# Redesigning a four-helix minibinder against a MazG-like enzyme

## The target and its site

The target is a protein from the bacterium Leptotrichia, annotated as the putative catalytic core of an NTP pyrophosphohydrolase of the MazG type. Enzymes of this family hydrolyse nucleoside triphosphates.

Target sequence: MDQWGKLVGLVKEFYIAFGQQEFLEKEITDERIKLRKKLFDEEFKEYEAAEKNNNRVEMLDAVCDMNYIYLGTLLEKNNGDVDAVVKNIFLKET

The binder is a minibinder, a small designed protein of 84 residues with four helices.

Starting binder sequence: SFYAVHLSALKRVLARLLGRPVSDEEAEEILRALDEAVRRGDEDAARLAGQILFEVTIESLEDLARIAREHPGDPEGFERAAQQ

Predicted structure:
Amino acid sequence: MDQWGKLVGLVKEFYIAFGQQEFLEKEITDERIKLRKKLFDEEFKEYEAAEKNNNRVEMLDAVCDMNYIYLGTLLEKNNGDVDAVVKNIFLKET
Amino acid sequence: SFYAVHLSALKRVLARLLGRPVSDEEAEEILRALDEAVRRGDEDAARLAGQILFEVTIESLEDLARIAREHPGDPEGFERAAQQ
Repeated sequence: MDQWGKLVGLVKEFYIAFGQQEFLEKEITDERIKLRKKLFDEEFKEYEAAEKNNNRVEMLDAVCDMNYIYLGTLLEKNNGDVDAVVKNIFLKET
Repeated sequence: SFYAVHLSALKRVLARLLGRPVSDEEAEEILRALDEAVRRGDEDAARLAGQILFEVTIESLEDLARIAREHPGDPEGFERAAQQ
């Protein structure tokens, strides 16, 4: 399993441990997609604020949060299938 | 936001690279220096910055997953622990 599989697997473990596995078992709804986009946009605004304040640790914090949201969204779109998500990332635009 | 977990992971990653403890202020200074080097086109700095980000992401997710497993069905307890 490459490092991408480890990352995605850890995000899945978090969903399960936080009691959110239902979002990995259902087909993602349009409302859920809108929420995931809104969450990502909110973290991007935090990234922009950190950059404006020249605070690099806060920028890194925001990037880590955005990574979590992005990988979680891919898991929700792929019913928690870690390998499908890794394939999706690797094969994008191909 | 998981700032405390992300900062803790960052300091551990940097401490391993430098072979000594790293303060909050030093972590900020190191990231600024890397960013300046990347903007100047330093390819080794860019590779190191990417490595640091990836390792921080892995370590922080490992910590968050562990904390979440310690607080099953308890989002408030998880949040308190993740902020320490």

No laboratory test stands behind these notes: the structures and the effects on binding are all computed.

The site on the target is mostly helical. One part offers nonpolar side chains, among them Leu7, Leu10, Val11, Phe14 and Phe18, with charged Lys6 and Glu13 nearby. Another offers Val57, Leu60, Val63 and Cys64, beside charged Arg56, Glu58 and Asp61. Asn54 and Asn55 sit in a loop next to Arg56.

In the starting model, binder helices 1 and 2 covered the region around Val57 and Asp61. Helix 3 ran along the Leu7 to Phe14 face, and Phe78 on helix 4 reached Phe14 and Phe18. Each design below changed a few binder residues and was compared with the best design so far.

## Y3F + R39F + L53D

This design changed helices 1, 2 and 3 together, and the modelled interface held about level, so the starting binder remained the best design so far. Phe3 still lay against the target's Val57, Glu58 and Asp61, but the backbone hydrogen bond from position 3 to Asp61 was gone. Arg39 had sat near Arg56, a like charge; Phe39 found no lasting contact. Asp53 lost Leu53's packing against Val63 and kept only a light touch on Leu60. Relief of the charge repulsion may have offset the lost nonpolar contact.

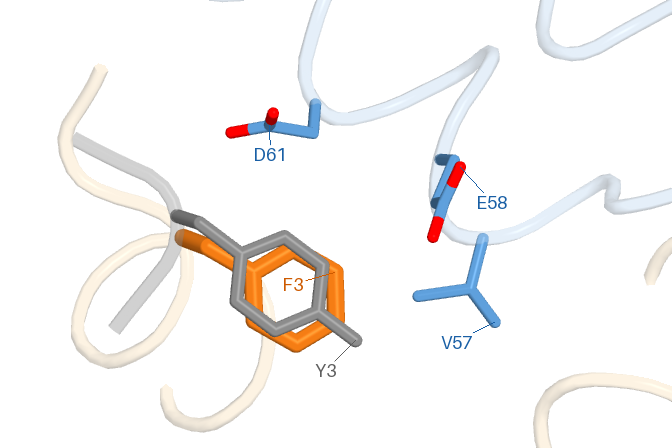
Close-up of Y3F, with the old side chain in gray, the new one in orange and target residues Val57, Glu58 and Asp61 in blue. The close-ups each come from a single predicted structure, whose polar contacts are dashed; only those that persist from model to model count as bonds in the text.

## L10I + I58V

Making these two nonpolar swaps, on helices 1 and 3, was predicted to be tolerated, with no real change in rank; neither was carried forward. Ile10 kept the contact with the target's Val57 and added Leu60. Val58 touched Lys6, Leu7 and Leu10 only lightly, where Ile58 had packed firmly against Lys6 and Leu7. Tyr3 also lost its backbone hydrogen bond to Asp61. The smaller valine probably filled less of the space beside Leu7, while the gain at position 10 may have compensated.

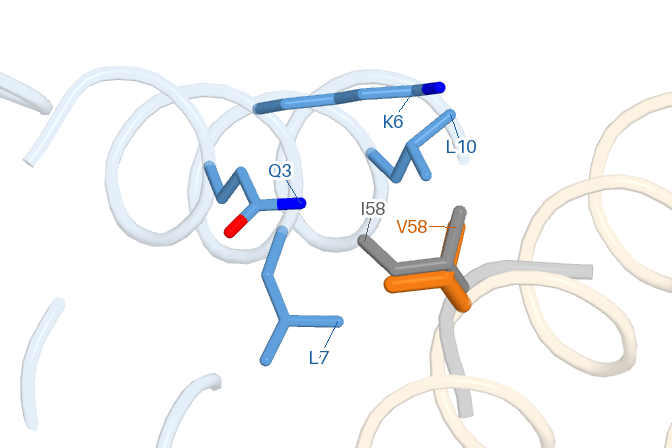
Close-up of I58V, with target residues Gln3, Lys6, Leu7 and Leu10.

## F2Y + L31M + F54L

Here the N-terminal loop, helix 2 and helix 3 each took one edit, and the modelled interface deteriorated badly; the starting binder stayed in place. Before the change, Phe2 made only slight contact with the target, Leu31 packed against Arg56 and Val57, and Phe54 covered Gln3. Afterwards the model gave no dependable placement for the binder, so the new contacts cannot be read. The cause, and the share owed to each edit, stays open.

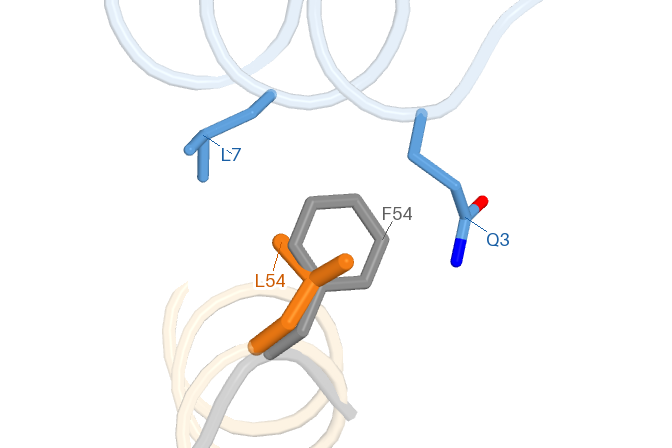
Close-up of F54L, with target residues Gln3 and Leu7.

## P72D + F78E

With one edit in a loop and one on helix 4, this design was predicted to bind less well than the starting binder, which was kept. Phe78 had packed against the target's Phe14 and Phe18; Glu78 merely grazed Phe18. Pro72 had brushed Ala17, and Asp72 made no steady contact. The binder's Ala68 and Ala81 both gained packing on Phe18, evidently without making up the difference. A charged glutamate is a poor substitute for an aromatic ring beside two phenylalanines, which probably contributed.

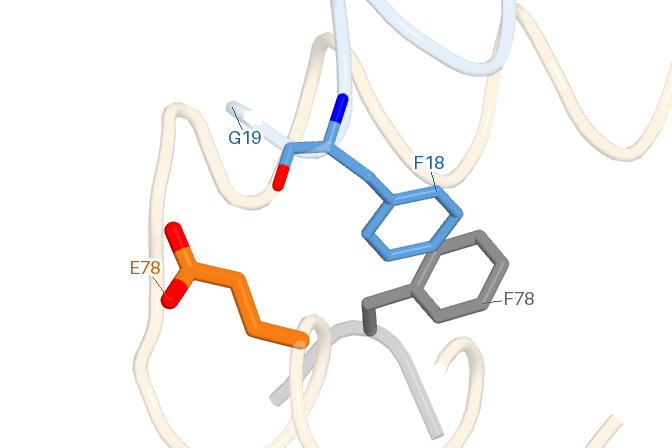
Close-up of F78E, the old binder laid onto the new pose, with target residues Phe18 and Gly19.

## S1H + I58W + F78I

The modelled interaction got weaker when these three edits were made together, and none was kept. His1 gave up Ser1's hydrogen bond to Asp61 for faint contacts with Glu43, Glu46 and Asp65. Trp58 held on to Lys6 and Leu7 and added Gln3, while Ile78 kept both phenylalanines and added Ala17. Nearby, however, Thr57 lost its packing on Leu7, and Glu62 lost its salt bridge with Lys6. The bulk of tryptophan may have disturbed these neighbours on helix 3.

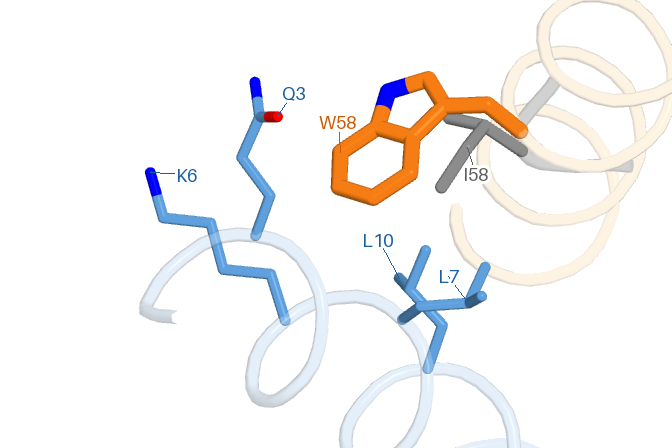
Close-up of I58W, with target residues Gln3, Lys6, Leu7 and Leu10.

## D35E + F54K + P75A

Spread over helices 2, 3 and 4, these edits gave a modelled interface that deteriorated, so the starting binder was still the best design so far. Glu35 preserved the salt bridge with the target's Arg56 and even packed against it. Ala75 gained a contact with Phe18. At position 54, though, lysine scarcely met Gln3, which phenylalanine had covered. Elsewhere, Arg32 lost its packing on Arg56 and Ile58 its packing on Lys6. Lysine's charge probably suited this largely nonpolar patch less well than a ring did.

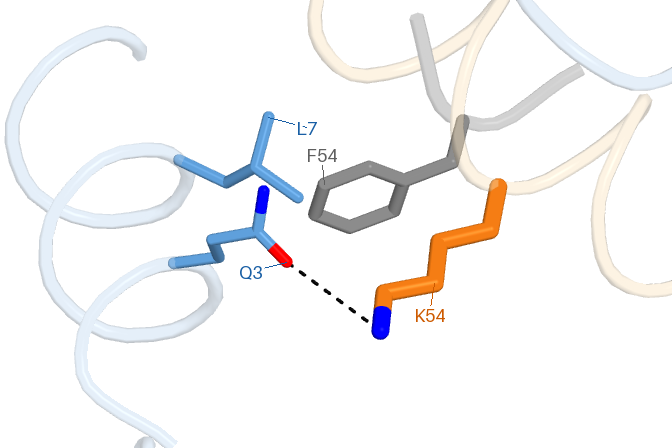
Close-up of F54K, with target residues Gln3 and Leu7.

## Y3I + R39M

Position 3 on helix 1 and position 39 on helix 2 changed again, this time to isoleucine and methionine, and the pair was predicted to be damaging; it was dropped. Yet Ile3 kept every contact listed for Tyr3: Val57, Glu58, Asp61 and the backbone hydrogen bond to Asp61. Met39 made no steady contact, as Phe39 had done, and the binder's Val56 gained packing on Leu60. The contacts do not explain the lower rank.

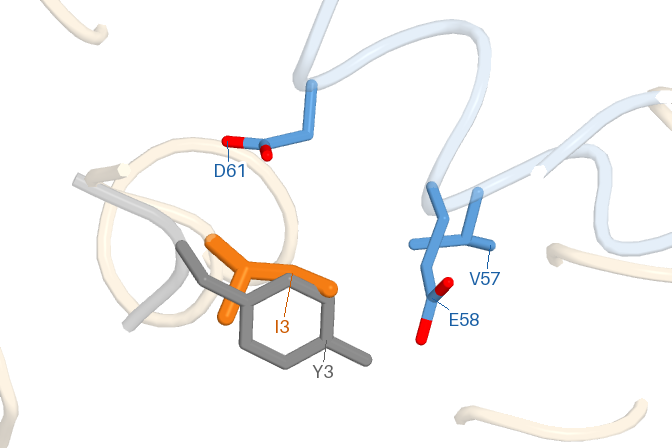
Close-up of Y3I, with target residues Val57, Glu58 and Asp61.

## Q51E + A65N

Both edits in this design fell on helix 3, and together they were predicted to be strongly advantageous. The design became the best so far, and Glu51 and Asn65 were carried forward. Ala65 had only skimmed Glu13 and Ala17. Asn65 formed side-chain hydrogen bonds to the backbone of the target's Leu10 and Phe14, and packed against Glu13 and Phe14. His6 and Ser60 also gained hydrogen bonds to Tyr68. Position 51 had no steady contact before or after. Asparagine's polar amide, able to hydrogen bond where alanine cannot, is a likely contributor, though Q51E was never separated from it.

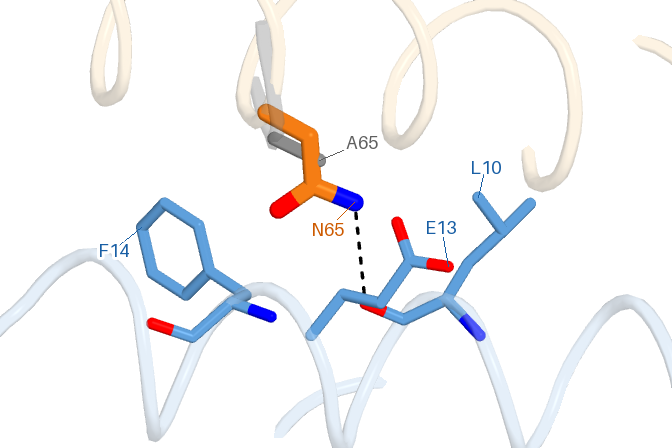
Close-up of A65N, with target residues Leu10, Glu13 and Phe14.

## Y3H + E28Y

Placed on the new best design, these edits to helices 1 and 2 made the modelled interface far worse, and both were discarded. His3 kept contact with the target's Val57 and Asp61, including a hydrogen bond to Asp61, but lost Glu58. Tyr28 kept only Val57: the packing on Asn55 and Arg56 went, as did Glu28's hydrogen bonds to the backbone of Arg56 and Val57. Arg32 also lost its hydrogen bond to the backbone of Asn54. Replacing an acid with a neutral side chain beside Arg56 probably hurt, but the two edits were not tested apart.

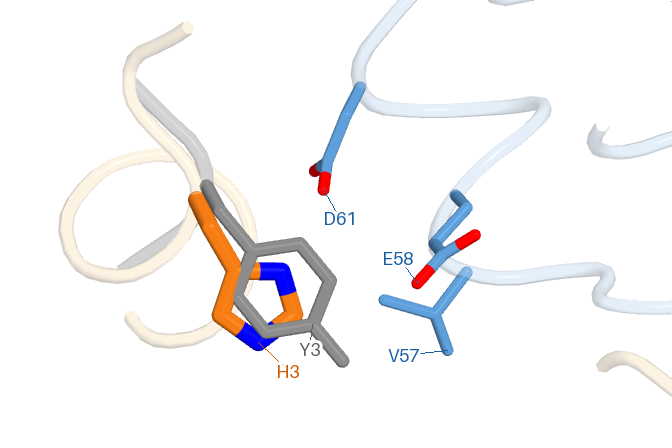
Close-up of Y3H, with target residues Val57, Glu58 and Asp61.

## F2N + T57S + L61V

One loop edit and two on helix 3 made up this design, and the modelled interaction got stronger. All three were carried forward in a new best design. Phe2 had packed against the target's Tyr68; Asn2 instead formed hydrogen bonds to Asp65, one of them through its backbone. Ser57 still lay on Leu7, and its backbone now hydrogen bonded to Tyr68. Val61 kept Leu10 and Tyr68 but let go of Val11. Asparagine's polarity suits an acidic neighbour such as Asp65, a plausible part of the gain, though the edits cannot be ranked.

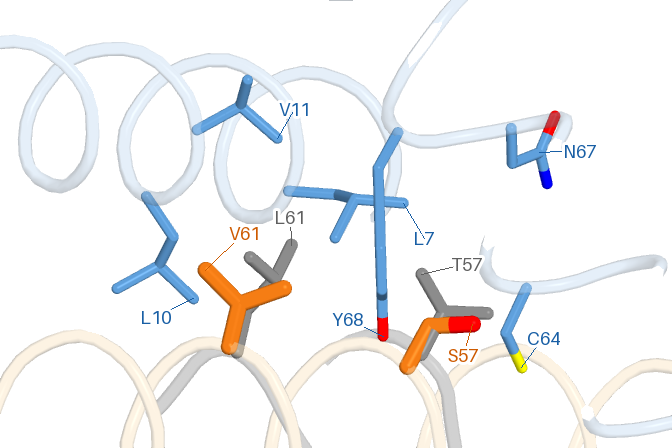
Close-up of L61V and T57S, with target residues Leu7, Leu10, Val11, Cys64, Asn67 and Tyr68.

## A27Y + S60Y

Two tyrosines, one on helix 2 and one on helix 3, left the modelled interaction much weaker, and the best design so far was unchanged. Tyr27 touched the target's Val57 as lightly as Ala27 had. Tyr60 swapped Ser60's slight contact with Tyr68 for a hydrogen bond to Asp65. At the same time Asn2 lost both of its hydrogen bonds to Asp65, and Tyr3 lost its backbone bond to Asp61. The large new side chain at position 60 may have displaced Asn2.

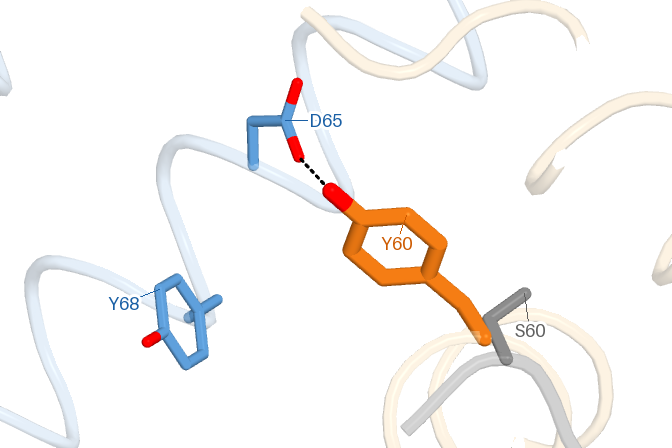
Close-up of S60Y, with target residues Asp65 and Tyr68.

## F54M + Q83R

An edit on helix 3 and another on helix 4 were together predicted to be advantageous, and Met54 and Arg83 joined the best design so far. Met54 stayed against the target's Gln3 and Trp4, as Phe54 had, and added Leu7. Ile58 gained Gln3, while the binder's Leu10 lost its packing on Val57. Position 83 had no steady contact with either residue. Methionine is nonpolar and flexible, which may help it fit beside Leu7 and Trp4.

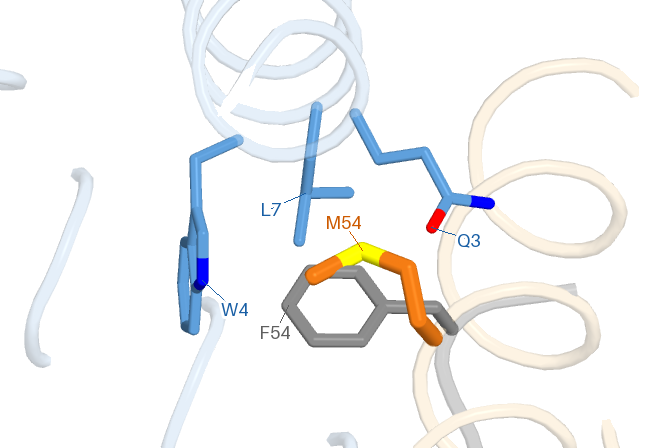
Close-up of F54M, with target residues Gln3, Trp4 and Leu7.

## L53V + A68E

In this design two helix 3 positions changed, and the modelled interface deteriorated; neither edit was kept. Val53 exchanged Leu53's contact with the target's Val63 for one with Leu60. Glu68 held on to Ala17 and reached Phe18, but lost Phe14. A charged glutamate is probably less at home than a small alanine among these nonpolar side chains.

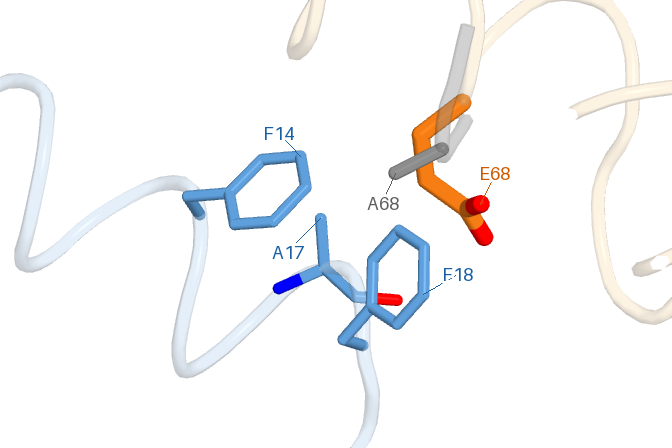
Close-up of A68E, with target residues Phe14, Ala17 and Phe18.

## L53G + E62I

Changing these two helix 3 residues was predicted to be tolerated: the design ranked about level, and the best design so far stood. Gly53 lost the contact with the target's Val63 and just met Leu60. Ile62 gave up Glu62's salt bridge with Lys6 but still packed against Leu10, and the binder's own Leu10 regained Val57. Isoleucine's nonpolar character suits the target's Leu10, which may have balanced the lost charge pairing.

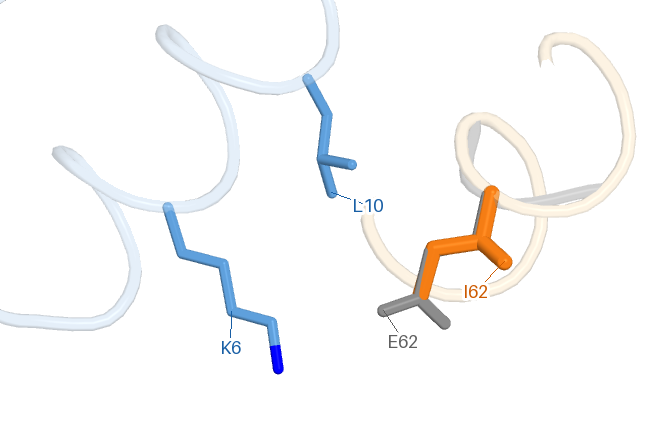
Close-up of E62I, with target residues Lys6 and Leu10.

## K11R + M54F + V61L

This design put phenylalanine and leucine back at positions 54 and 61 and changed Lys11 on helix 1. It was predicted to bind less well, so Met54 and Val61 stayed. Phe54 matched Met54's contacts with the target's Gln3, Trp4 and Leu7, and Leu61 added Val11 to Leu10 and Tyr68. Position 11 had no steady contact either way. Ile58 lost its packing on Gln3, but Leu53 gained Leu60. These contacts do not account for the drop.

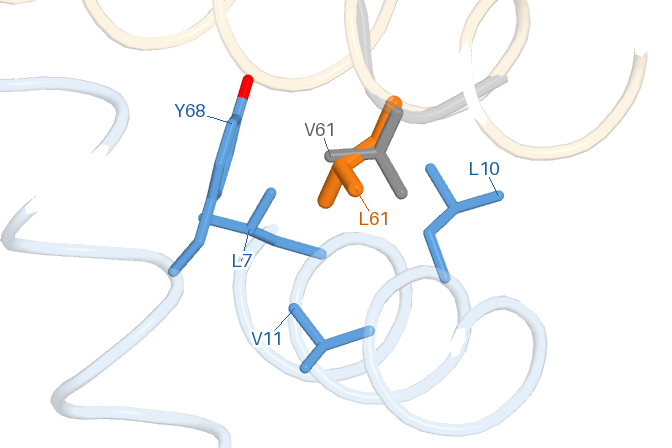
Close-up of V61L, with target residues Leu7, Leu10, Val11 and Tyr68.

## E28Y + D35E + S60P

Two helix 2 edits and one on helix 3 produced a much worse modelled interface, and all three were rejected. Tyr28 again kept only the target's Val57, losing Asn55, Arg56 and the hydrogen bonds to the backbone of Arg56 and Val57. Glu35 maintained the salt bridge with Arg56, and Pro60 met Tyr68 as faintly as Ser60 had. Asn2's bond to Asp65, Tyr3's backbone bond to Asp61 and Ala68's packing on Phe14 also vanished. The loss of Glu28's negative charge beside Arg56 is a likely contributor.

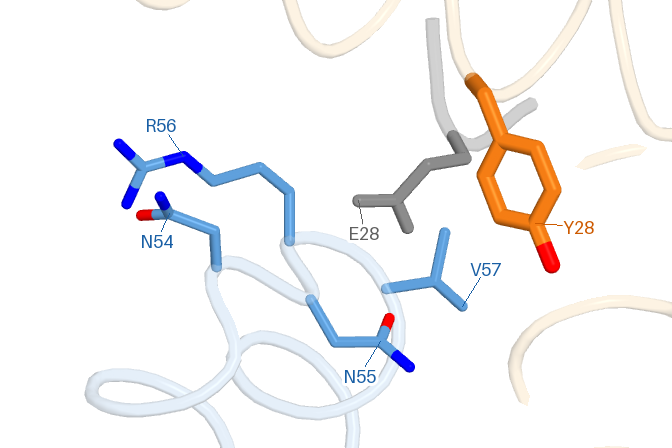
Close-up of E28Y, with target residues Asn54, Asn55, Arg56 and Val57.

## The overall best design

The best design overall was the one that introduced F54M + Q83R. Relative to the start it carried F2N, Q51E, F54M, T57S, L61V, A65N and Q83R, and its modelled interface was far better.

Final binder sequence: SNYAVHLSALKRVLARLLGRPVSDEEAEEILRALDEAVRRGDEDAARLAGEILMEVSIESVEDLNRIAREHPGDPEGFERAARQ

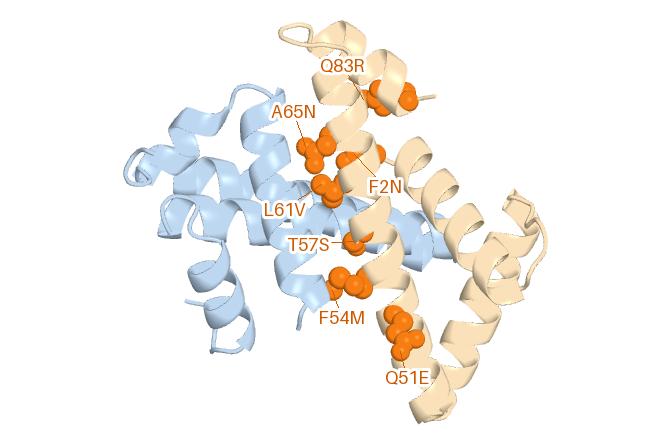
The whole final complex, with the target in pale blue, the binder in pale orange and the side chains that differ from the start as orange spheres.

## What this target wants from a binder

The predictions favor a nonpolar helix 3 with a few well-placed polar groups. Against the target's Gln3, Trp4 and Leu7, position 54 did best with methionine; lysine, leucine and a return to phenylalanine all appeared in lower-ranked designs, always with other edits. Isoleucine served well at 58, where valine was tolerated and tryptophan came with a loss. Valine at 61 was part of an improvement. Asparagine at 65, bonded to the backbone of Leu10 and Phe14, accompanied the largest gain over a running best.

Near Phe14 and Phe18, the predictions favor phenylalanine at 78 and a small alanine at 68; glutamate came with losses at both, as did isoleucine at 78. Small serine also looks preferable at 60, since tyrosine and proline both appeared in much worse designs.

Around Arg56, keep acids: Glu28 for its bonds to the target backbone, and Asp35 for its salt bridge. Tyrosine at 28 twice accompanied a severe loss. Glutamate at 35 kept the salt bridge, yet neither design containing it gained. At position 3, tyrosine is the safest choice; phenylalanine was tolerated, while isoleucine and histidine came with losses. Asn2 suits Asp65.

Positions 53 and 62 seem more forgiving, as L53D, L53G and E62I all appeared in designs that held level. Avoid charge among the target's phenylalanines and bulk at position 60, and remember that most of these edits were tested only in company.